# Interface substitutions in a nanobody designed against bacterial acylphosphatase

A glutamate on a β-strand of bacterial acylphosphatase marked one end of the binding site, beside a hydrophobic patch where strands met a helix.

Target sequence: MQHVHLLVKGRVQGVGFRFSAQQKAKEFNITGWVRNRNDGSVEIEAEGQDEDMTSFIEAIKQGPSPYAKITDVDIDEASTLEGYKAFDIK

Starting nanobody: QLQLVESGGGLVQAGGSMRLSCAASGSIRYYIIGWHRQAPGKQRELVAAISARRTEYDDSVKGRFTISRDNTKNTVYLQMNSLKVEDTAVYYCARMFGWNYPSDYWGQGTQVTVSS

Predicted starting complex, target first:
Amino acid sequence: MQHVHLLVKGRVQGVGFRFSAQQKAKEFNITGWVRNRNDGSVEIEAEGQDEDMTSFIEAIKQGPSPYAKITDVDIDEASTLEGYKAFDIK
Amino acid sequence: QLQLVESGGGLVQAGGSMRLSCAASGSIRYYIIGWHRQAPGKQRELVAAISARRTEYDDSVKGRFTISRDNTKNTVYLQMNSLKVEDTAVYYCARMFGWNYPSDYWGQGTQVTVSS
């Protein structure tokens, strides 16, 4: 069980990204949340099994929304679980 | 943000071996990490890359170089065997966004010099 923080950069706000990320999280059994940041990036907290997390991050990098253009994703692992029960849009 | 520091370069005779190390400031588990090199007068080129699921090699080094990683030490290695004078370059490790996307972050690199 992994806990990962993503900071997604590029043209990622106002393009359906958060909804599409939630759909990918459901597909790969990922819990957590997604939110827009004031600097134009999108922030994701994600928890799930290692193989599911690998698939989720790959999907995020490929652009889960056809209107998004992702230029970079910063990925940090946390040592402890928050215990998220769903994947929420904030 | 993830910082990467290269080490292990030096002078080696043709036919010799050398191992480069790429130490990360944090987890490398979900990144693609690539070793690149830049010879004098040439463009920087990808040599080998590793992700959670696979490795890739440039044809010029396939069978001679092996990329590996240790997630517990947050380190990526490049084992270079059967070195040729043509392998002389500054070697850089960098995180990659995808297999076709160059990194925006480059450290100082580590010089590898292969003498005949």

All structures and effects on binding were computed with a predictive model rather than measured. Numbering ran sequentially along each chain.

Initially, the binder's CDR1 loop covered that glutamate, Glu77, and the patch. CDR2 lay against the helix, and CDR3 reached target Lys61 and strand residues Ile70 to Asp74. Each round altered the best design so far, called the parent sequence, which was retained unless a variant improved on it.

## Round 1: R29Q+Y30S

The R29Q+Y30S variant's predicted affinity was far below that of the parent sequence. In CDR1, Arg29 had formed a salt bridge with target Glu77, while Tyr30 had rested on target Val4, Met53, Ile57 and Ile75. Losing both charge and aromatic bulk may explain why the variant could not be placed reliably.

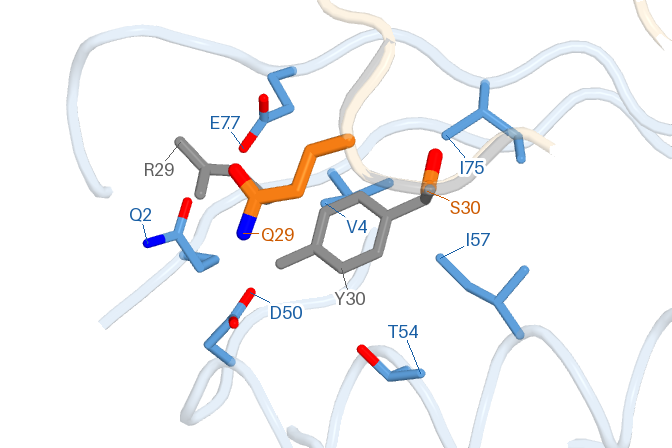
R29Q+Y30S overlaid on the parent pose near target Val4, Ile57, Ile75 and Glu77, with old side chains gray, new ones orange and target residues blue. Dashes in these pictures mark polar contacts in a single prediction; the description keeps to bonds found in a majority of the models.

## Round 2: Y30T+Y31H

With Y30T+Y31H, the binder was predicted to bind much more loosely, and its position became uncertain. CDR1 Tyr31 had leaned on target Ile75 and hydrogen-bonded to its backbone. Histidine may have fallen short of that strand, while threonine offered the hydrophobic patch less surface than binder Tyr30.

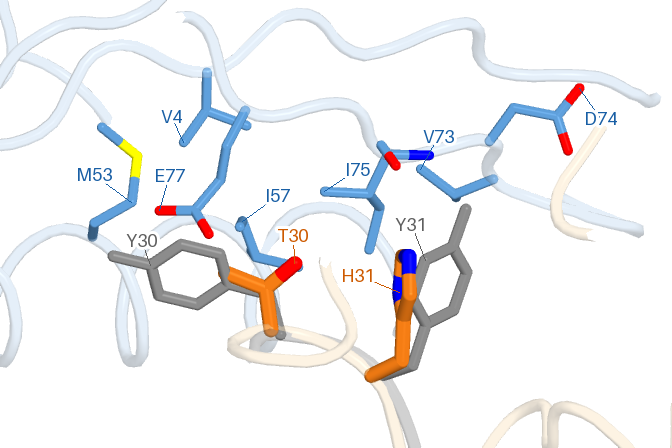
Y30T+Y31H overlaid on the parent pose near target Met53, Ile57, Val73 and Ile75.

## Round 3: Y30L+R95H

Much weaker binding was computed for Y30L+R95H, without a dependable complex. Leucine kept binder position 30 hydrophobic but lacked the ring and hydroxyl. CDR3 Arg95 had formed salt bridges with target Asp72 and Asp74, which a shorter, mostly neutral histidine was unlikely to preserve.

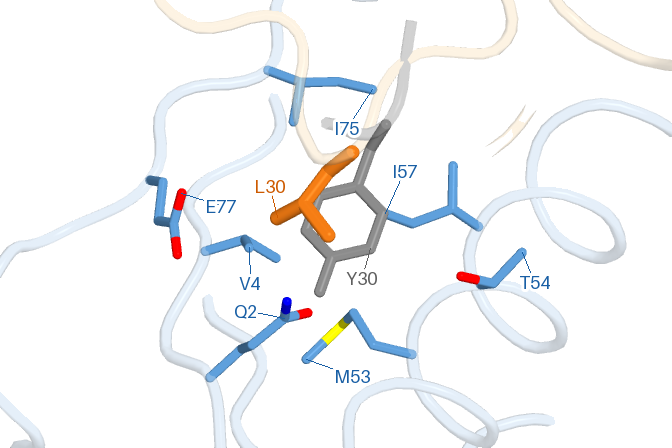
Y30L beside target Val4, Met53, Ile57 and Ile75.

## Round 4: R29L+F97Y

By prediction, R29L+F97Y left the nanobody binding far less tightly, in no clear orientation. Leucine could not pair with the charge of target Glu77. CDR3 Phe97 had nestled against target Lys61 and Ile70 to Val73, where an added hydroxyl may have been hard to accommodate.

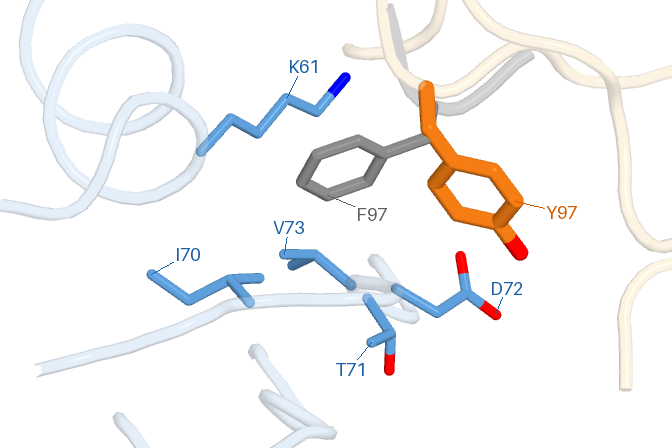
F97Y overlaid on the parent pose near target Lys61, Ile70 and Val73.

## Round 5: Y31Q+F97Y

The Y31Q+F97Y mutant was expected to bind much less avidly than the parent sequence. Its contacts were unresolved, but glutamine removed the ring that had covered target Ile75. Tyrosine at binder position 97 again accompanied a loss, although its own share remained unknown.

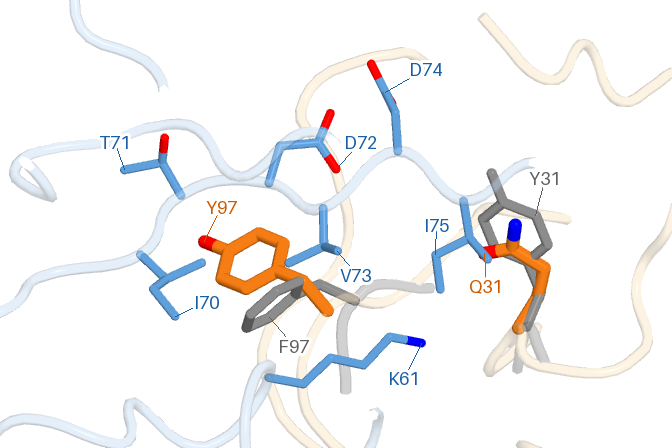
Y31Q+F97Y beside target Lys61, Val73 and Ile75.

## Round 6: S27N+R29Y

Here S27N+R29Y sharply lowered predicted binding and gave no trustworthy arrangement. CDR1 Ser27 had hydrogen-bonded to target Glu77 alongside the salt bridge from binder Arg29. A small hydroxyl donor and a cation plausibly suited that carboxylate better than an amide and a neutral ring.

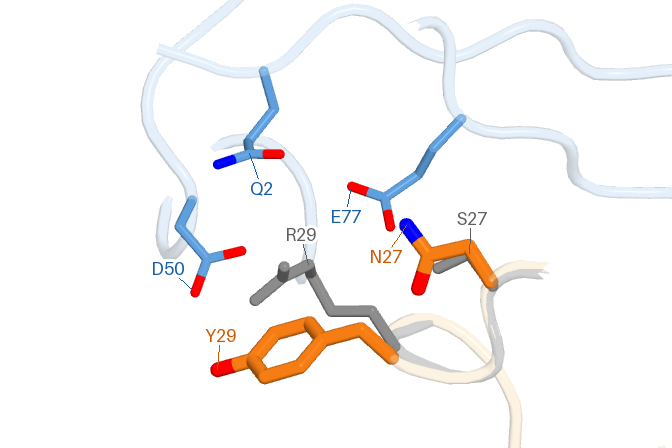
S27N+R29Y overlaid on the parent pose near target Gln2, Asp50 and Glu77.

## Round 7: A52P+F97L

The A52P+F97L variant's predicted affinity was far above that of the parent sequence, and both changes were carried forward. CDR2 Pro52 only grazed target Thr54, as alanine had. Binder Leu97 gave up target Ile70 and Thr71, stayed against Lys61, Asp72 and Val73, and gained a backbone hydrogen bond to Lys61.

New hydrogen bonds also joined binder Tyr30 to target Gln2, and binder Tyr31 and Tyr101 to the target backbone at Val73 and Lys61, respectively. Salt bridges from binder Arg53 to target Glu58 and binder Arg95 to target Asp74 disappeared. The smaller leucine may have let the loops settle, or proline may have stiffened CDR2; neither change was tested alone.

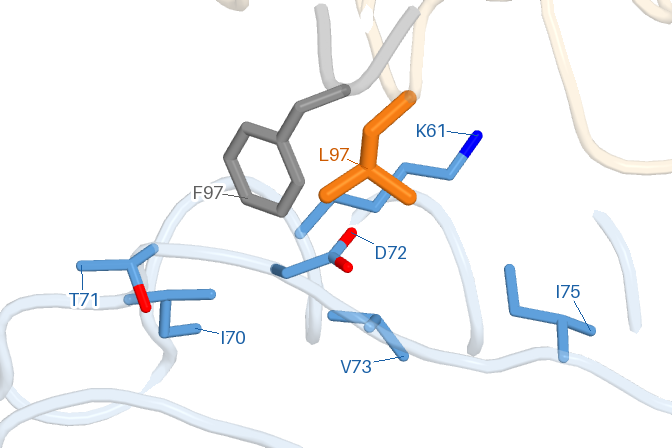
F97L beside target Lys61, Ile70, Asp72 and Val73.

## Round 8: R29L+D104K

With R29L+D104K, modelled binding was much looser than for the new parent sequence, and placement was unreliable. CDR3 Asp104 had sat near the like-charged target Asp72. Lysine might have relieved that repulsion, but any benefit was possibly masked by losing the salt bridge to target Glu77.

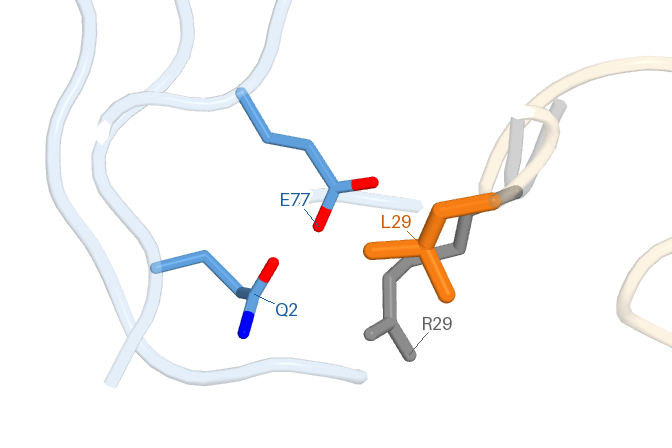
R29L overlaid on the parent pose near target Gln2 and Glu77.

## Round 9: R29K+L97Q

Far weaker binding was computed for R29K+L97Q, leaving the new contacts undefined. Lysine kept the charge that had faced target Glu77 but lacked arginine's forked hydrogen-bonding group. Glutamine was perhaps too polar for the space binder Leu97 had occupied against target Val73.

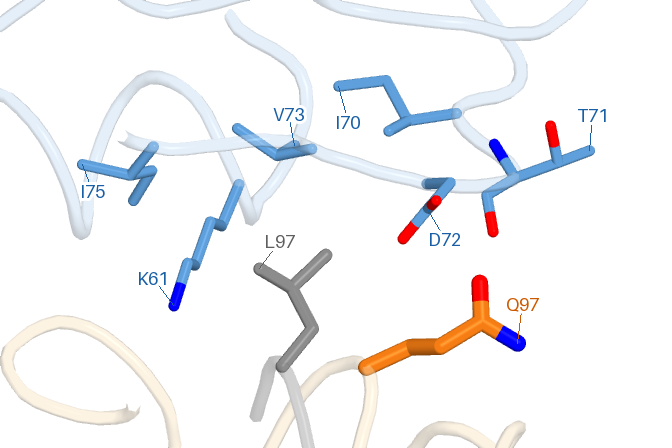
L97Q beside target Lys61, Asp72 and Val73.

## Round 10: R53D+Y101V

By prediction, R53D+Y101V left the nanobody binding much less tightly. CDR2 Arg53 had engaged target Glu51, Thr54 and Ser55 on the helix, while CDR3 Tyr101 had reached target Ile70 and the Lys61 backbone. Neither replacement held a persistent contact, plausibly because aspartate was repelled by Glu51 and valine was short and lacked a hydroxyl.

The hydrogen bonds gained in round 7 were lost. Added packing by binder Pro52 and Leu97, and a restored salt bridge from binder Arg95 to target Asp74, did not compensate.

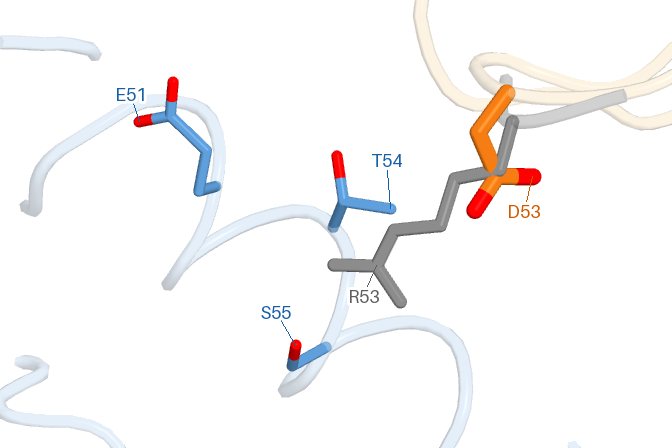
R53D beside target Glu51, Thr54 and Ser55.

## Round 11: R29A+Y101L

The R29A+Y101L mutant was expected to bind far less avidly than the parent sequence, and no convincing complex emerged. Alanine could not form the salt bridge to target Glu77, nor could leucine's side chain hydrogen-bond to the target Lys61 backbone. Either loss may have contributed.

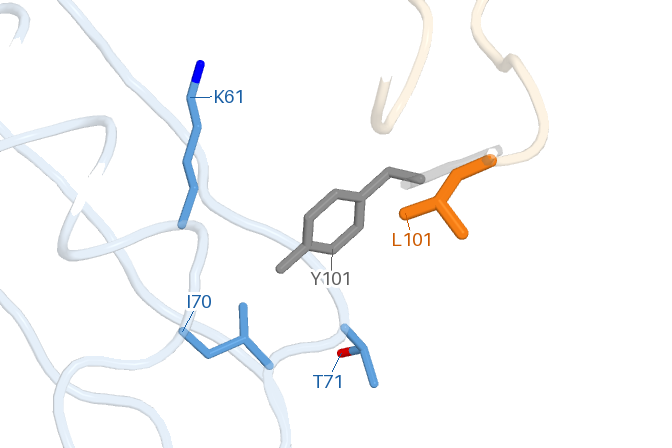
Y101L overlaid on the parent pose near target Lys61, Ile70 and Thr71.

## Round 12: Y30L+P52E

Here Y30L+P52E greatly lowered computed binding and left the orientation in doubt. As in round 3, leucine may have covered the target's hydrophobic patch less fully than tyrosine. Glutamate replaced a proline that had merely brushed target Thr54, adding negative charge near an already acidic helix.

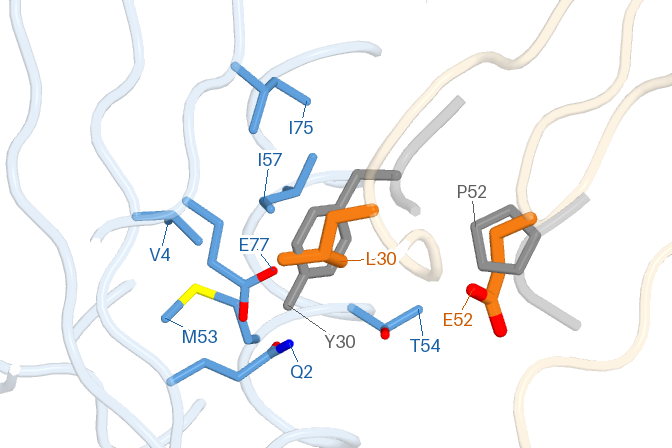
Y30L+P52E beside target Val4, Met53, Thr54 and Ile57.

## Round 13: Y31H+R53N

The Y31H+R53N variant's predicted affinity fell far below that of the parent sequence, with no well-defined interface. Histidine probably could not reproduce binder Tyr31's hydrogen bonds to the target backbone at Val73 and Ile75. Asparagine lacked the charge that had paired binder Arg53 with target Glu51.

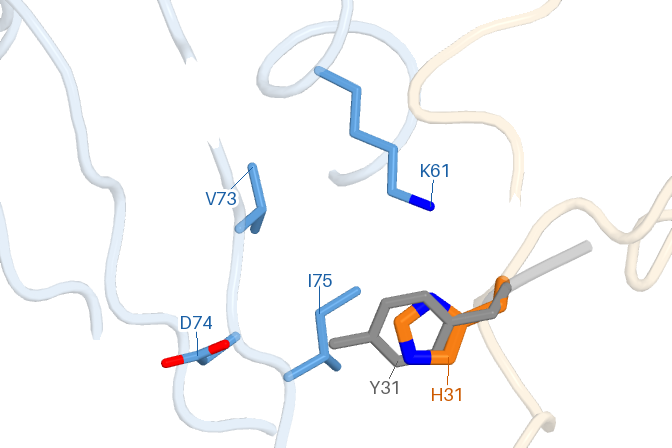
Y31H beside target Val73, Asp74 and Ile75.

## Round 14: S27N+L97F

With S27N+L97F, the binder was predicted to bind much more loosely and could not be positioned with confidence. Restoring phenylalanine may have undone leucine's fit against target Lys61 and Val73. However, asparagine could equally have disturbed the hydrogen bond to target Glu77.

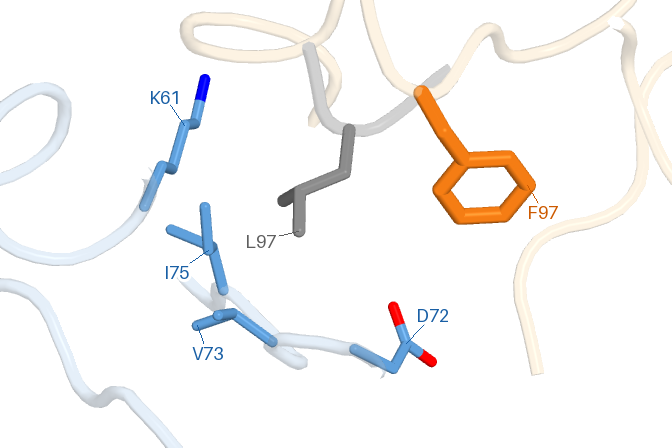
L97F overlaid on the parent pose near target Lys61, Asp72 and Val73.

## Round 15: R29Q+D104T

Much weaker binding was computed for R29Q+D104T, whose contacts remained uncertain. Threonine removed a negative charge near target Asp72, and glutamine removed the positive partner of target Glu77. As in round 8, the lost attraction may have outweighed any relief from repulsion.

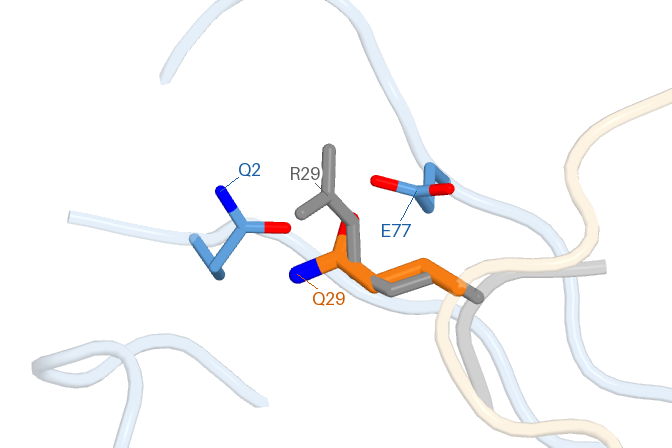
R29Q overlaid on the parent pose near target Gln2 and Glu77.

## Round 16: Y31N+L97N

By prediction, Y31N+L97N left the nanobody binding far less tightly, without a settled position. Binder Tyr31 and Leu97 had lain against target Ile75 and Val73, respectively. Short, polar asparagines were probably poor partners for these nonpolar strand residues.

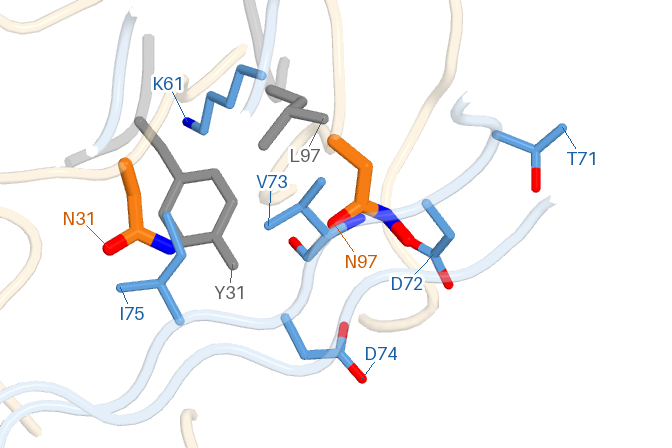
Y31N+L97N beside target Lys61, Val73 and Ile75.

## Round 17: M96R+G98S

The M96R+G98S mutant was expected to bind more avidly than the parent sequence, and both changes were kept. Neither CDR3 position contacted the target consistently before or after, although binder Arg29 gained a hydrogen bond to target Gln2. The changed residues' contacts therefore did not explain the gain; a less flexible loop or attraction to the acidic surface was possible.

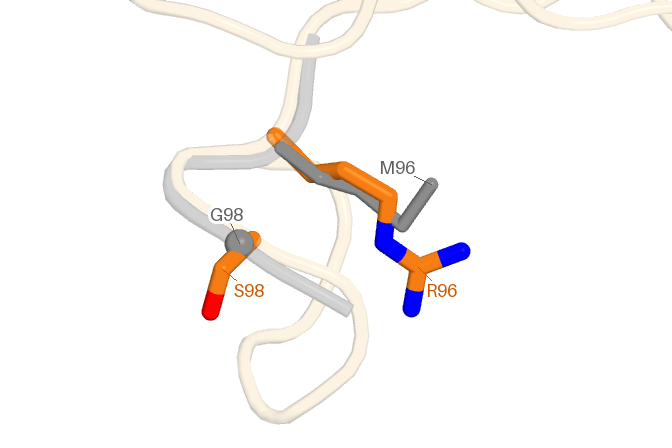
M96R+G98S, with no target residue near enough to be drawn.

## The design carrying A52P+M96R+F97L+G98S

The round 17 variant was the best overall, with a confidently modelled interface and far stronger predicted binding than the starting nanobody.

Final sequence: QLQLVESGGGLVQAGGSMRLSCAASGSIRYYIIGWHRQAPGKQRELVAAISPRRTEYDDSVKGRFTISRDNTKNTVYLQMNSLKVEDTAVYYCARRLSWNYPSDYWGQGTQVTVSS

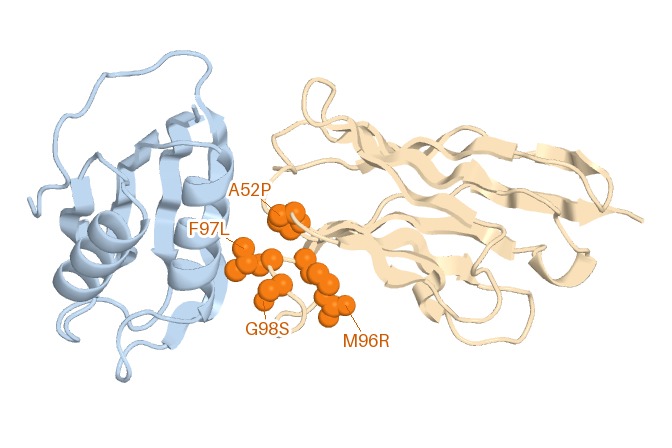
The final complex, with the target pale blue, the binder pale orange and the A52P+M96R+F97L+G98S side chains as orange spheres.

Because changes always came in pairs, preferences at single positions remained inferences. In CDR1, the predictions favored a small hydroxyl at position 27 and arginine at 29 facing target Glu77, with tyrosines at 30 for the hydrophobic patch and at 31 for the strand backbone. Elsewhere on the binder they favored a long hydrogen-bond donor, Arg53, against the helix; an aliphatic Leu97 against target Lys61 and Val73; and Tyr101 reaching the target backbone, finally at Ile70. Binder Pro52, Arg96 and Ser98 accompanied gains despite little or no direct contact.

The predictions disfavored variants that shrank these tyrosines, replaced binder Ser27 or Arg29 (the latter even with lysine), put a polar side chain at position 97, or brought acidic CDR2 residues toward the target's acidic helix.